# Reading an Interface: A Minibinder on a JAB Domain

## The starting design and how it sits

The target was a JAB domain-containing protein from Synechococcales, and the binder was a 93-residue minibinder. Every structure below was predicted by computer, and every effect was judged from those predictions at the interface; nothing was measured.

Target sequence: MRVTFQKPAQVEARAELLTILGLWLEAVAPEEGCALLVGRRLGACWRLERLWPCCNVWPELARRDQRFAIDPREQLQAQKWARGLGLELLGSAHSHPTTAPSPSASDRAFTVPPALMLIRGPSQLGQRPETLCWWLEEGEEPPELLPWAAGR

Starting binder sequence: MLLYDIKELYNTLPDNTAKTFKVEFGDKEYKVFILKFEDMFMLRVFWNGKLVFSFFDDDDDDDDDEDDDDDDDDVELLKAVLEKVKKIYRRLQ

In silico complex, binder last:
């Protein structure tokens, strides 16, 4: 029997998690930074509570400013860590240092759906980066922007 | 021991810290990443884009007493890294 996740109706993230995510992604710039997101499912609402920062292991060093990859061994470590906290691995986050915070063709090609994906990148207004939450579904459906909010 | 030096660094870091540093050692320039968030502390050292050392500690783990067969050059690198980071954070306080 295969267990699949249902798309959440909304996503909440602890405000402190968003702060440290931003700091981590800025600290690794101009490379795309990446992290795994850990939290709990509360019915149709997923709450993101903890961060596992990841090494960008994309094989081509010169392209890490526009590409990222996460070592599967690191993902397993994060899952074990999450279980020890009574939490689940819920998704990933990464940065777009120069492009809008929406999934690129590469992001879609190298992600196994269904998947929750936070992307931080330049906003249309250009003053501050914004973080958007995306749901990637199996098949050819386009990525879906999910309602999400910072909370406590 | 090196483990004591790492624990001392952890105790001096502010909560919610994510920073990178450049550390020169043995004619090489290393990039050092640290993160302290909630009960997680992570220290990673890179040379030329490749991970050369990784330390992770959470509050639910007992210290491991097993001997690690660390290379002496790795130990000297880590001491240099830890001293640089401690020095930077003393200046910022």
């Amino acid at each position: 029997m295969r267990v699949t996740f249902q798309k959440p109706a909304q996503v909440e993230a602890r405000a402190e998690l968003l702060t440290i995510l931003g700091l981590w992604l800025e600290a690794v710039a101009p490379e795309e930074g990446c992290a795994l997101l850990v939290g709990r499912r509360l019915g149709a609402c997923w709450r993101l509570e903890r961060l596992w920062p990841c090494c960008n292991v994309w094989p081509e060093l010169a392209r890490r400013d526009q590409r990222f990859a996460i070592d599967p061994r690191e993902q397993l470590q994060a899952q074990k860590w999450a279980r020890g906290l009574g939490l689940e691995l819920l998704g990933s986050a990464h940065s777009h240092p120069t492009t809008a915070p929406s999934p690129s063709a590469s992001d879609r090609a190298f992600t196994v759906p269904p998947a929750l994906m936070l992307i931080r990148g330049p906003s249309q207004l250009g003053q501050r980066p914004e973080t958007l939450c995306w749901w990637l579904e199996e098949g050819e459906e386009p990525p879906e922007l999910l309602p999400w909010a910072a909370g406590r | 021991m090196l483990l004591y030096d790492i624990k001392e660094l952890y105790n001096t870091l502010p909560d919610n810290t994510a920073k990178t540093f450049k550390v020169e050692f043995g004619d090489k320039e290393y990039k050092v990443f640290i993160l302290k968030f909630e009960d997680m502390f992570m220290l990673r050292v890179f040379w030329n884009g490749k991970l050369v050392f990784s330390f992770f500690d959470d509050d639910d783990d007992d210290d491991d007493d097993e001997d690690d067969d660390d290379d002496d050059d790795d130990v000297e690198l880590l001491k240099a890294v830890l001293e640089k980071v401690k020095k930077i954070y003393r200046r910022l306080q």

The binder laid a small β-sheet against two kinds of surface. One was helical and largely greasy, with the target's Ile20, Leu23, Trp24 and Ala27. The other was a strand running from the target's Arg50 through Leu51 and Trp52 to Pro53, followed by Cys54 and Cys55. Target residues Glu74 and Trp81 lay on further helices.

Strands 2 and 3 of the binder did most of the work. On strand 2, Phe33 met the target's Trp24, Leu35 met Ile20 and Pro53, and Phe37 covered Glu16, Leu17 and Ile20. On strand 3, Met40 touched Trp52, Pro53 and Trp81, Met42 touched Trp52 and Pro53, and Phe46 sat against Cys55. Between them on that strand, Arg44 paired with the target's Glu74 and hydrogen-bonded to the backbone of Pro53.

Each trial changed one or two residues of the best design so far, the incumbent.

## The helical face and the Trp52–Pro53 strand

Trial 1 combined two mutations, Ala18 to Leu on strand 1 and Arg44 to Trp on strand 3. Predicted affinity fell, and the incumbent stayed. Leu18 kept the target's Leu23 and added Trp24. Trp44 rested on Trp24, Pro53 and Cys55 but gave up the salt bridge with Glu74 and the hydrogen bond to the backbone of Pro53. Losing that charge pairing probably cost more than the added greasy contact returned, though the two mutations were not separated.

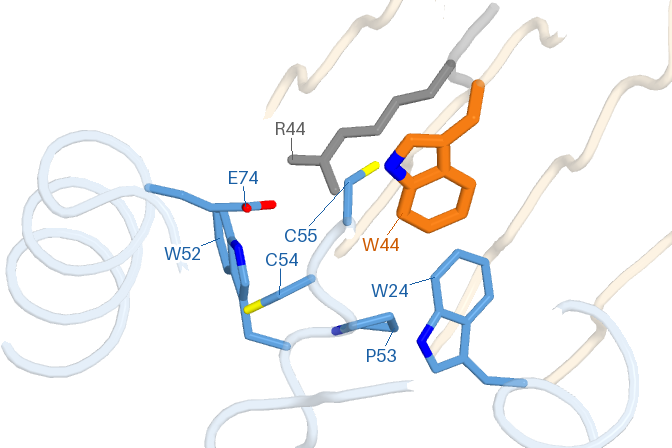
Close-up of Arg44 to Trp, with the old side chain gray, the new one orange and target residues including Trp24, Pro53, Cys55 and Glu74 blue. Only one of the repeated predictions is pictured each time, with dashes for its possible hydrogen bonds; the discussion ignores those that don't recur across predictions.

Trial 2 paired Phe37 to Leu with Met40 to Tyr, at the end of strand 2 and the start of strand 3. Together they were predicted to impair binding, so neither was kept. Phe37 had covered the target's Glu16, Leu17 and Ile20; Leu37 reached only Ile20. Tyr40 exchanged Trp52, Pro53 and Trp81 for Arg50 and a hydrogen bond to the backbone of Leu51. The binder also shifted, and its Glu38 lost a salt bridge with the target's Arg14. The smaller leucine may simply have covered less surface.

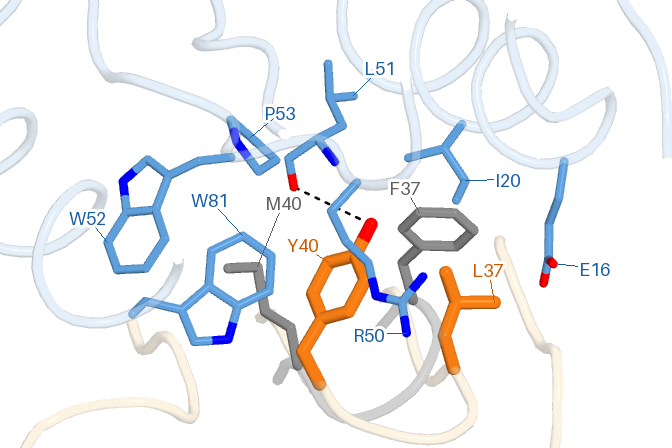
Close-up of Met40 to Tyr and Phe37 to Leu, near target residues Ile20, Arg50, Leu51, Trp52 and Trp81.

## Strand 3, from Glu74 to the helix

Trial 3 made a single mutation, Phe46 to Ile, and predicted affinity was essentially unchanged. The incumbent kept its phenylalanine. Phe46 had touched the target's Cys55, whereas Ile46 met Trp24 and Ala27. Nearby, the binder's Lys31 gained a hydrogen bond to the backbone of Glu26, while Ala18 and Thr20 lost their contacts with the helix. One greasy side chain had replaced another, which may be why little changed.

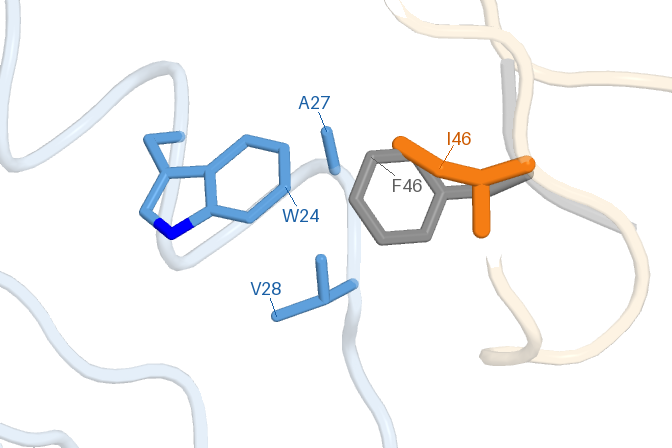
Close-up of Phe46 to Ile, the old binder laid onto the new pose, with target residues Trp24, Ala27 and Val28.

Trial 4 joined Arg44 to Lys with Asp60 to Thr, the latter in the long acidic loop. The pair lowered predicted affinity and was dropped. Lys44 still paired with the target's Glu74 and still hydrogen-bonded to the backbone of Pro53, but it no longer packed on Cys55. Position 60 had no steady target contact before or after. The pose moved as well, and Met40 lost Trp52. Lysine keeps arginine's charge but has a smaller polar head, which may have left less to pack.

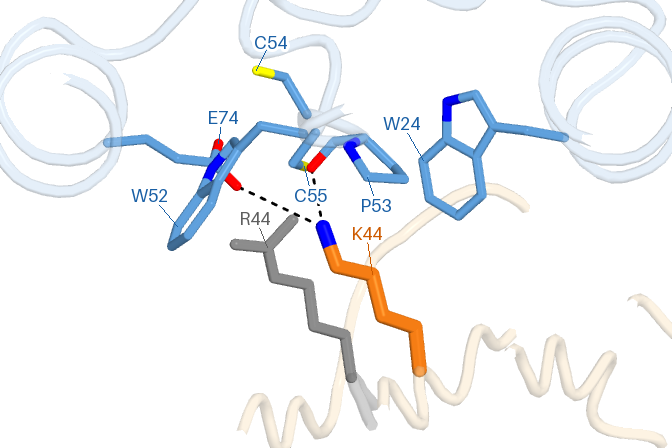
Close-up of Arg44 to Lys, with target residues including Pro53, Cys55 and Glu74.

Trial 5 tested Arg44 to Phe together with Gly49 to Tyr, in the loop before strand 4. Binding was again predicted to weaken, and the incumbent stood. Phe44 packed on the target's Trp24, Pro53 and Cys55 but lost both polar links, to Glu74 and to the backbone of Pro53. Gly49 had used its own backbone to hydrogen-bond with Arg64 of the target; Tyr49 lay on Pro30 instead. An uncharged ring cannot answer Glu74, a likely part of the loss, although Tyr49 may share the blame.

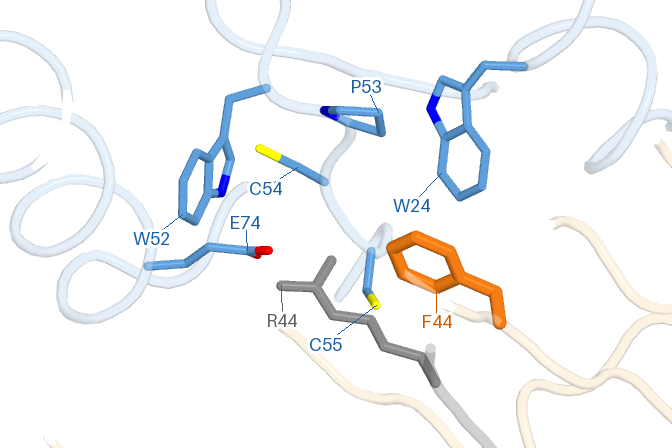
Close-up of Arg44 to Phe, with target residues including Trp24, Pro53, Cys55 and Glu74.

## Strand 2 and the loop that follows it

Trial 6 put Leu35 to Lys alongside the same Gly49 to Tyr. Predicted affinity collapsed, and the design was rejected. Leu35 had filled the space between the target's Ile20 and Pro53. With both mutations the prediction no longer settled on a credible way of docking, so there were no new contacts to read. A charged lysine placed against greasy neighbors is the likelier culprit, since Tyr49 had earlier appeared in a design that still docked.

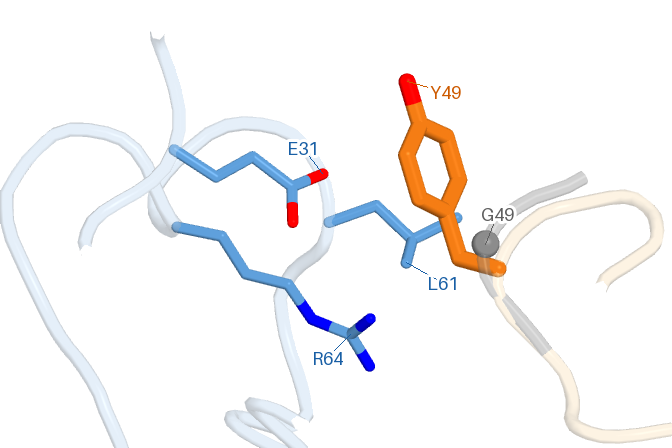
Close-up of Gly49 to Tyr, the variant laid onto the earlier design's pose, with target residues Glu31, Leu61 and Arg64.

Trial 7 changed Glu38 to Ala, in the loop after strand 2, and Phe56 to Met on strand 4. The result was a predicted loss of affinity, and both were discarded. Glu38 had bridged to the target's Arg14 and packed on Arg50, despite lying near the like-charged Glu16; Ala38 had little more than a passing touch with Arg14. Met56 kept Trp52 but lost Trp81. Alanine is small and uncharged, so it could replace neither role of the glutamate, but the share owed to each mutation is unknown.

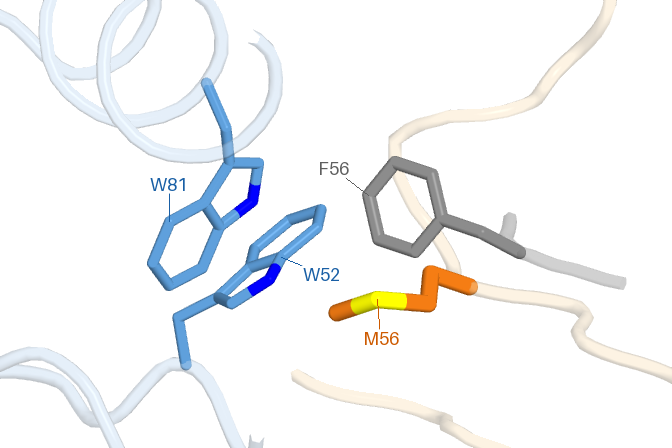
Close-up of Phe56 to Met, with target residues Trp52 and Trp81.

Trial 8 was a single mutation, Phe37 to Gln. It was predicted to improve binding and became the new incumbent. Gln37 left the target's Glu16 and Leu17, kept Ile20, and added Arg50 and Trp81 along with a hydrogen bond to the backbone of Leu51. The binder shifted, so that Phe33 also met Leu23 and Glu38 met Leu85, while the salt bridge between Glu38 and Arg14 was lost. Glutamine can hydrogen-bond through its side chain and phenylalanine cannot, a probable source of the gain.

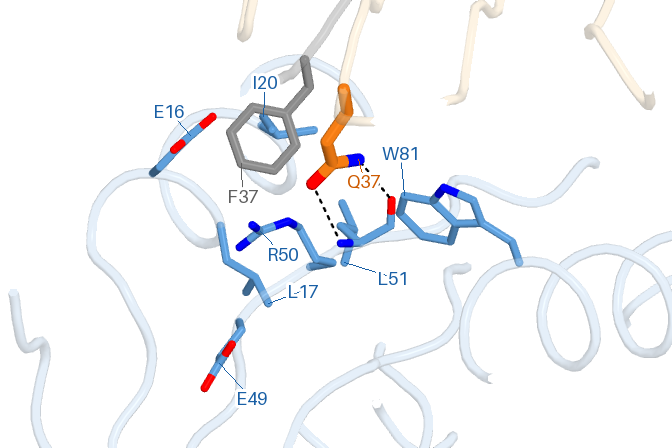
Close-up of Phe37 to Gln, with target residues including Ile20, Arg50, Leu51 and Trp81.

## The tryptophan pair and its surroundings

Trial 9 built on the Gln37 design with Asn16 to Arg, in a binder loop, and Met40 to Trp. Predicted affinity dropped sharply, leaving the incumbent in place. Arg16 formed a salt bridge with the target's Glu16 but also came close to the like-charged Arg14. Trp40 still packed on Trp52 and Trp81, yet Gln37 lost Trp81 and Glu38 lost Leu85. The bulk of Trp40 may have crowded its neighbors, though Arg16 cannot be excluded.

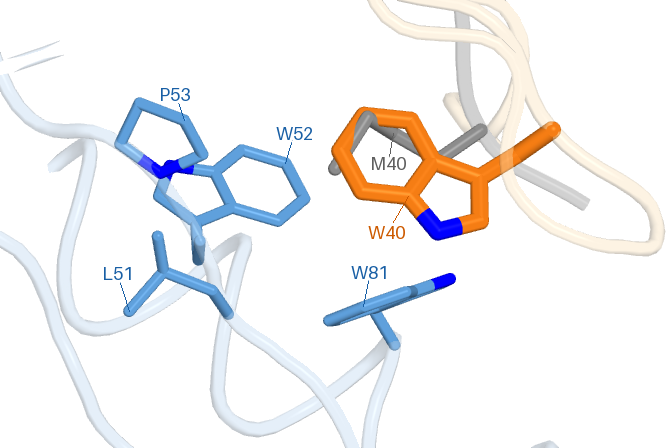
Close-up of Met40 to Trp, with target residues Leu51, Trp52, Pro53 and Trp81.

Trial 10 used a similar pair, Asn16 to Lys and Met40 to Phe. It too was predicted to bind less well, and it was not adopted. Lys16 lay near the target's Arg14, again like charge beside like charge, without the salt bridge to Glu16. Phe40 kept both tryptophans, but Gln37 lost Arg50, Trp81 and its hydrogen bond to the backbone of Leu51. The repulsion at position 16 may have contributed; this pair alone could not settle it.

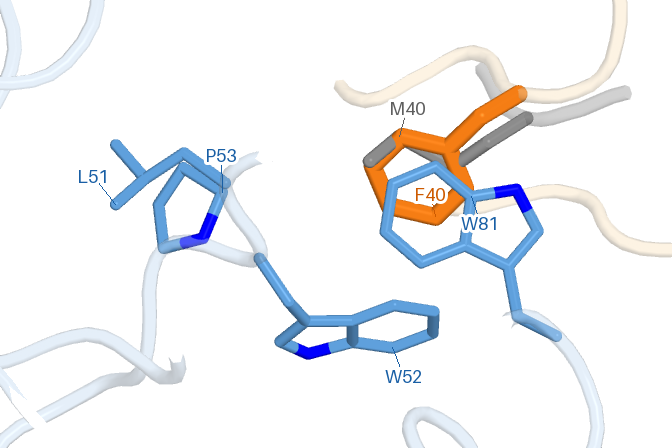
Close-up of Met40 to Phe, made together with Asn16 to Lys, with target residues Leu51, Trp52, Pro53 and Trp81.

Trial 11 moved back to strand 2 with Phe33 to Ala and Gln37 to Glu. The predicted loss was large, and the incumbent remained. Phe33 had packed on the target's Leu23, Trp24 and Pro53, and Gln37 had held the backbone of Leu51. The double mutant had no docking arrangement that could be trusted. Removing a large aromatic side chain from a greasy patch probably hurt, while the effect of the new negative charge was not isolated.

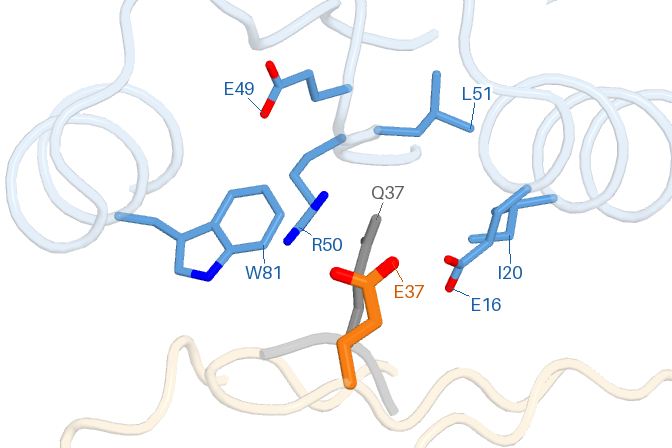
Close-up of Gln37 to Glu, the variant laid onto the earlier design's pose, with target residues including Ile20, Arg50, Leu51 and Trp81.

Trial 12 took Phe46 to Arg together with Leu51 to Ala on strand 4. Predicted affinity declined, and neither mutation was carried forward. In the incumbent, Phe46 had packed on the target's Trp24, Ala27 and Val28. Arg46 kept only Val28 and gained a salt bridge with Glu31. Ala51 still touched Cys55. The new charge pairing apparently did not repay the lost greasy contact, although the smaller Ala51 may also have mattered.

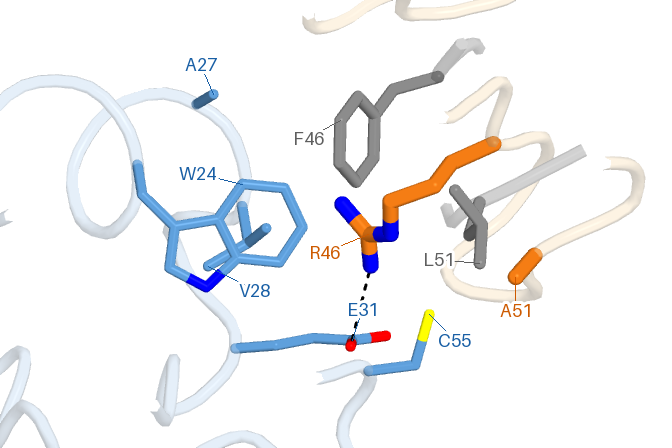
Close-up of Phe46 to Arg and Leu51 to Ala, with target residues Trp24, Ala27, Val28, Glu31 and Cys55.

Trial 13 returned to Met40 to Phe, this time alone. Binding was still predicted to suffer, so Met40 stayed. Phe40 packed on the same two target tryptophans, Trp52 and Trp81, and the main recorded loss was Glu38's contact with Leu85. The contacts explain little of this result; phenylalanine's stiffer ring may fit less easily than methionine's flexible chain.

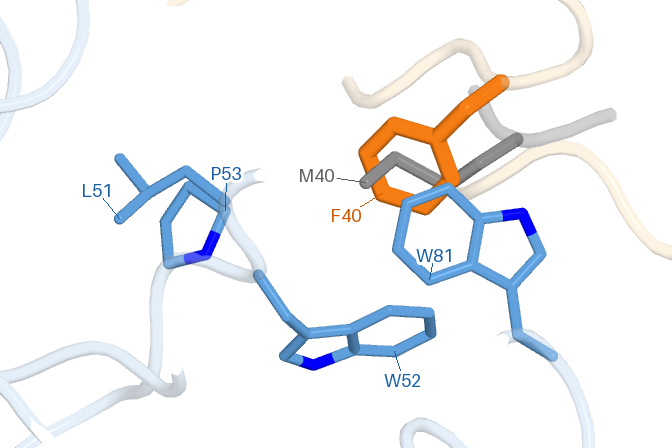
Close-up of Met40 to Phe as a single mutation, with target residues Leu51, Trp52, Pro53 and Trp81.

## The Arg50–Leu85 edge and the outlying positions

Trial 14 introduced Glu38 to Val and Met42 to Gln. Predicted affinity rose, and both mutations passed into a new incumbent. Val38 gave up the salt bridge with the target's Arg50 but kept its packing on Arg50 and Leu85, and its backbone still hydrogen-bonded to Trp81. Gln42 stayed on Pro53 and added a hydrogen bond to that residue's backbone. The extra bond may have helped, as may a greasy side chain beside Leu85, but the pair was never split.

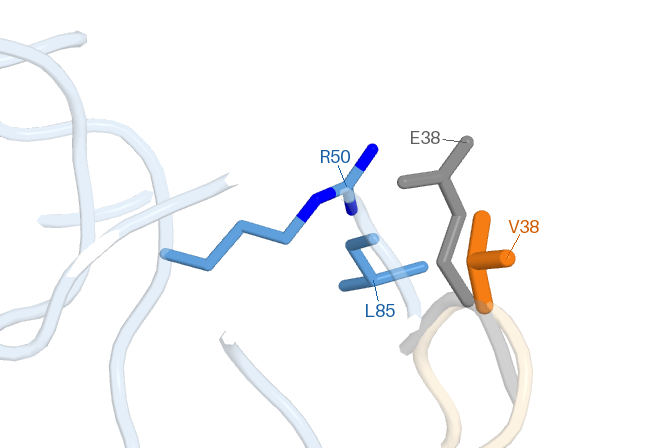
Close-up of Glu38 to Val, with target residues Arg50 and Leu85.

Trial 15 trimmed Ile34 to Val on strand 2. The prediction hardly moved, and the incumbent kept Ile34. Neither side chain had a steady target contact, which fits the flat result. A hydrogen bond between the binder's Asp58 and the target's Gln77 disappeared without visible cost.

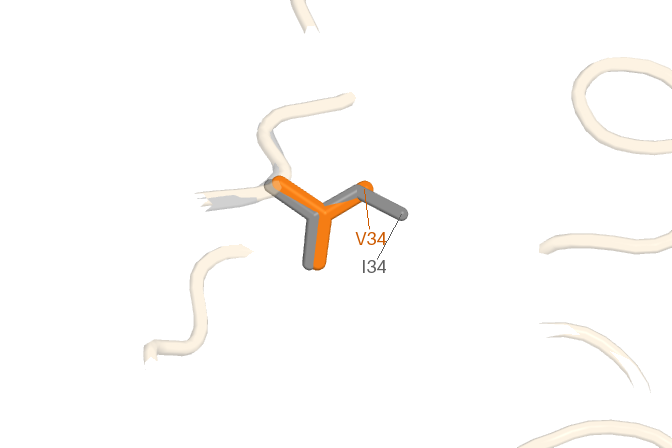
Close-up of Ile34 to Val, where no target residue is close enough to be drawn.

Trial 16 coupled Lys31 to Asn on strand 2 with Val81 to Ile on the binder's last helix. The pair was predicted to improve binding, and both were kept. Asn31 made less of the target's Ala27 than Lys31 had, while Phe46 regained contact with it. Position 81 touched nothing on the target before or after. These contacts do not account for the gain.

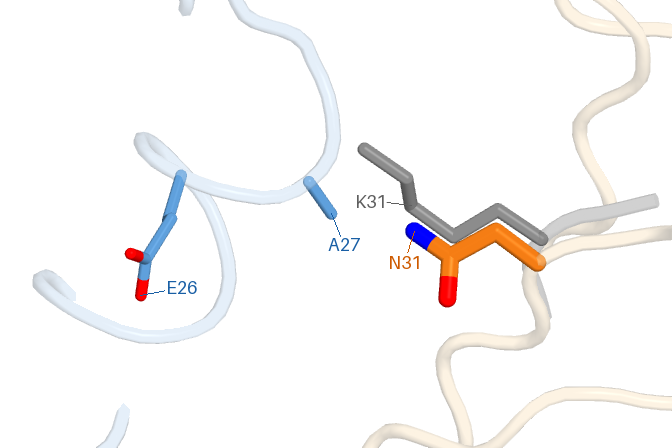
Close-up of Lys31 to Asn, with target residues Glu26 and Ala27.

The last incumbent was the best design overall, with a large predicted gain over the start. It carried Lys31 to Asn, Phe37 to Gln, Glu38 to Val, Met42 to Gln and Val81 to Ile.

Final binder sequence: MLLYDIKELYNTLPDNTAKTFKVEFGDKEYNVFILKQVDMFQLRVFWNGKLVFSFFDDDDDDDDDEDDDDDDDDVELLKAILEKVKKIYRRLQ

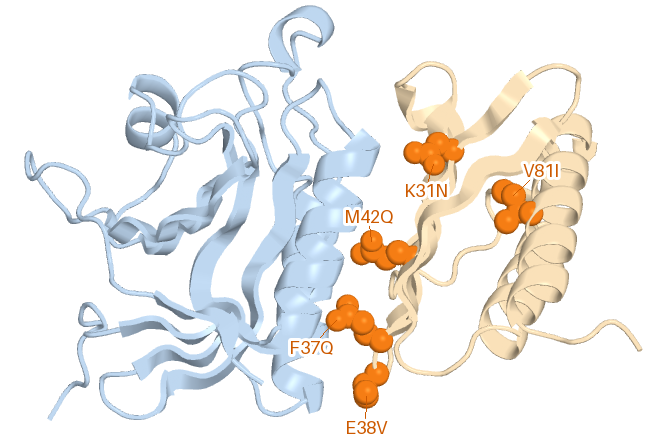
The whole final complex, with the target pale blue, the binder pale orange and the side chains that differ from the start shown as orange spheres.

## What this target wants from a binder

The predictions favored a greasy core on strand 2. Phe33 against the target's Leu23, Trp24 and Pro53, and Leu35 against Ile20 and Pro53, were the side chains to keep; the designs that lost either one fared far worse, though each carried a second mutation. Position 46 also favored a greasy residue, with isoleucine about as good as phenylalanine, and arginine there belonged to a weaker pair.

Around that core, the target's strand offered backbone to bond with. Gln37 reached Leu51, the clearest gain because it was tested alone, and Gln42 reached Pro53, in a pair that improved. Position 44 favored arginine, which combined a salt bridge to Glu74, a hydrogen bond to the backbone of Pro53 and packing on Cys55. Tryptophan, lysine and phenylalanine all came out worse there, each alongside another mutation.

Position 40 favored methionine between Trp52 and Trp81. Phenylalanine was worse even alone, and the tyrosine and tryptophan designs also lost ground. Position 38 seemed to accept valine beside Arg50 and Leu85, while alanine appeared only in a weaker pair.

The predictions advise against placing charge in the greasy core, adding aromatic bulk at position 40, or trading away Arg44. Basic residues at position 16, near the target's Arg14, are doubtful rather than excluded, because they were tested only with changes at position 40.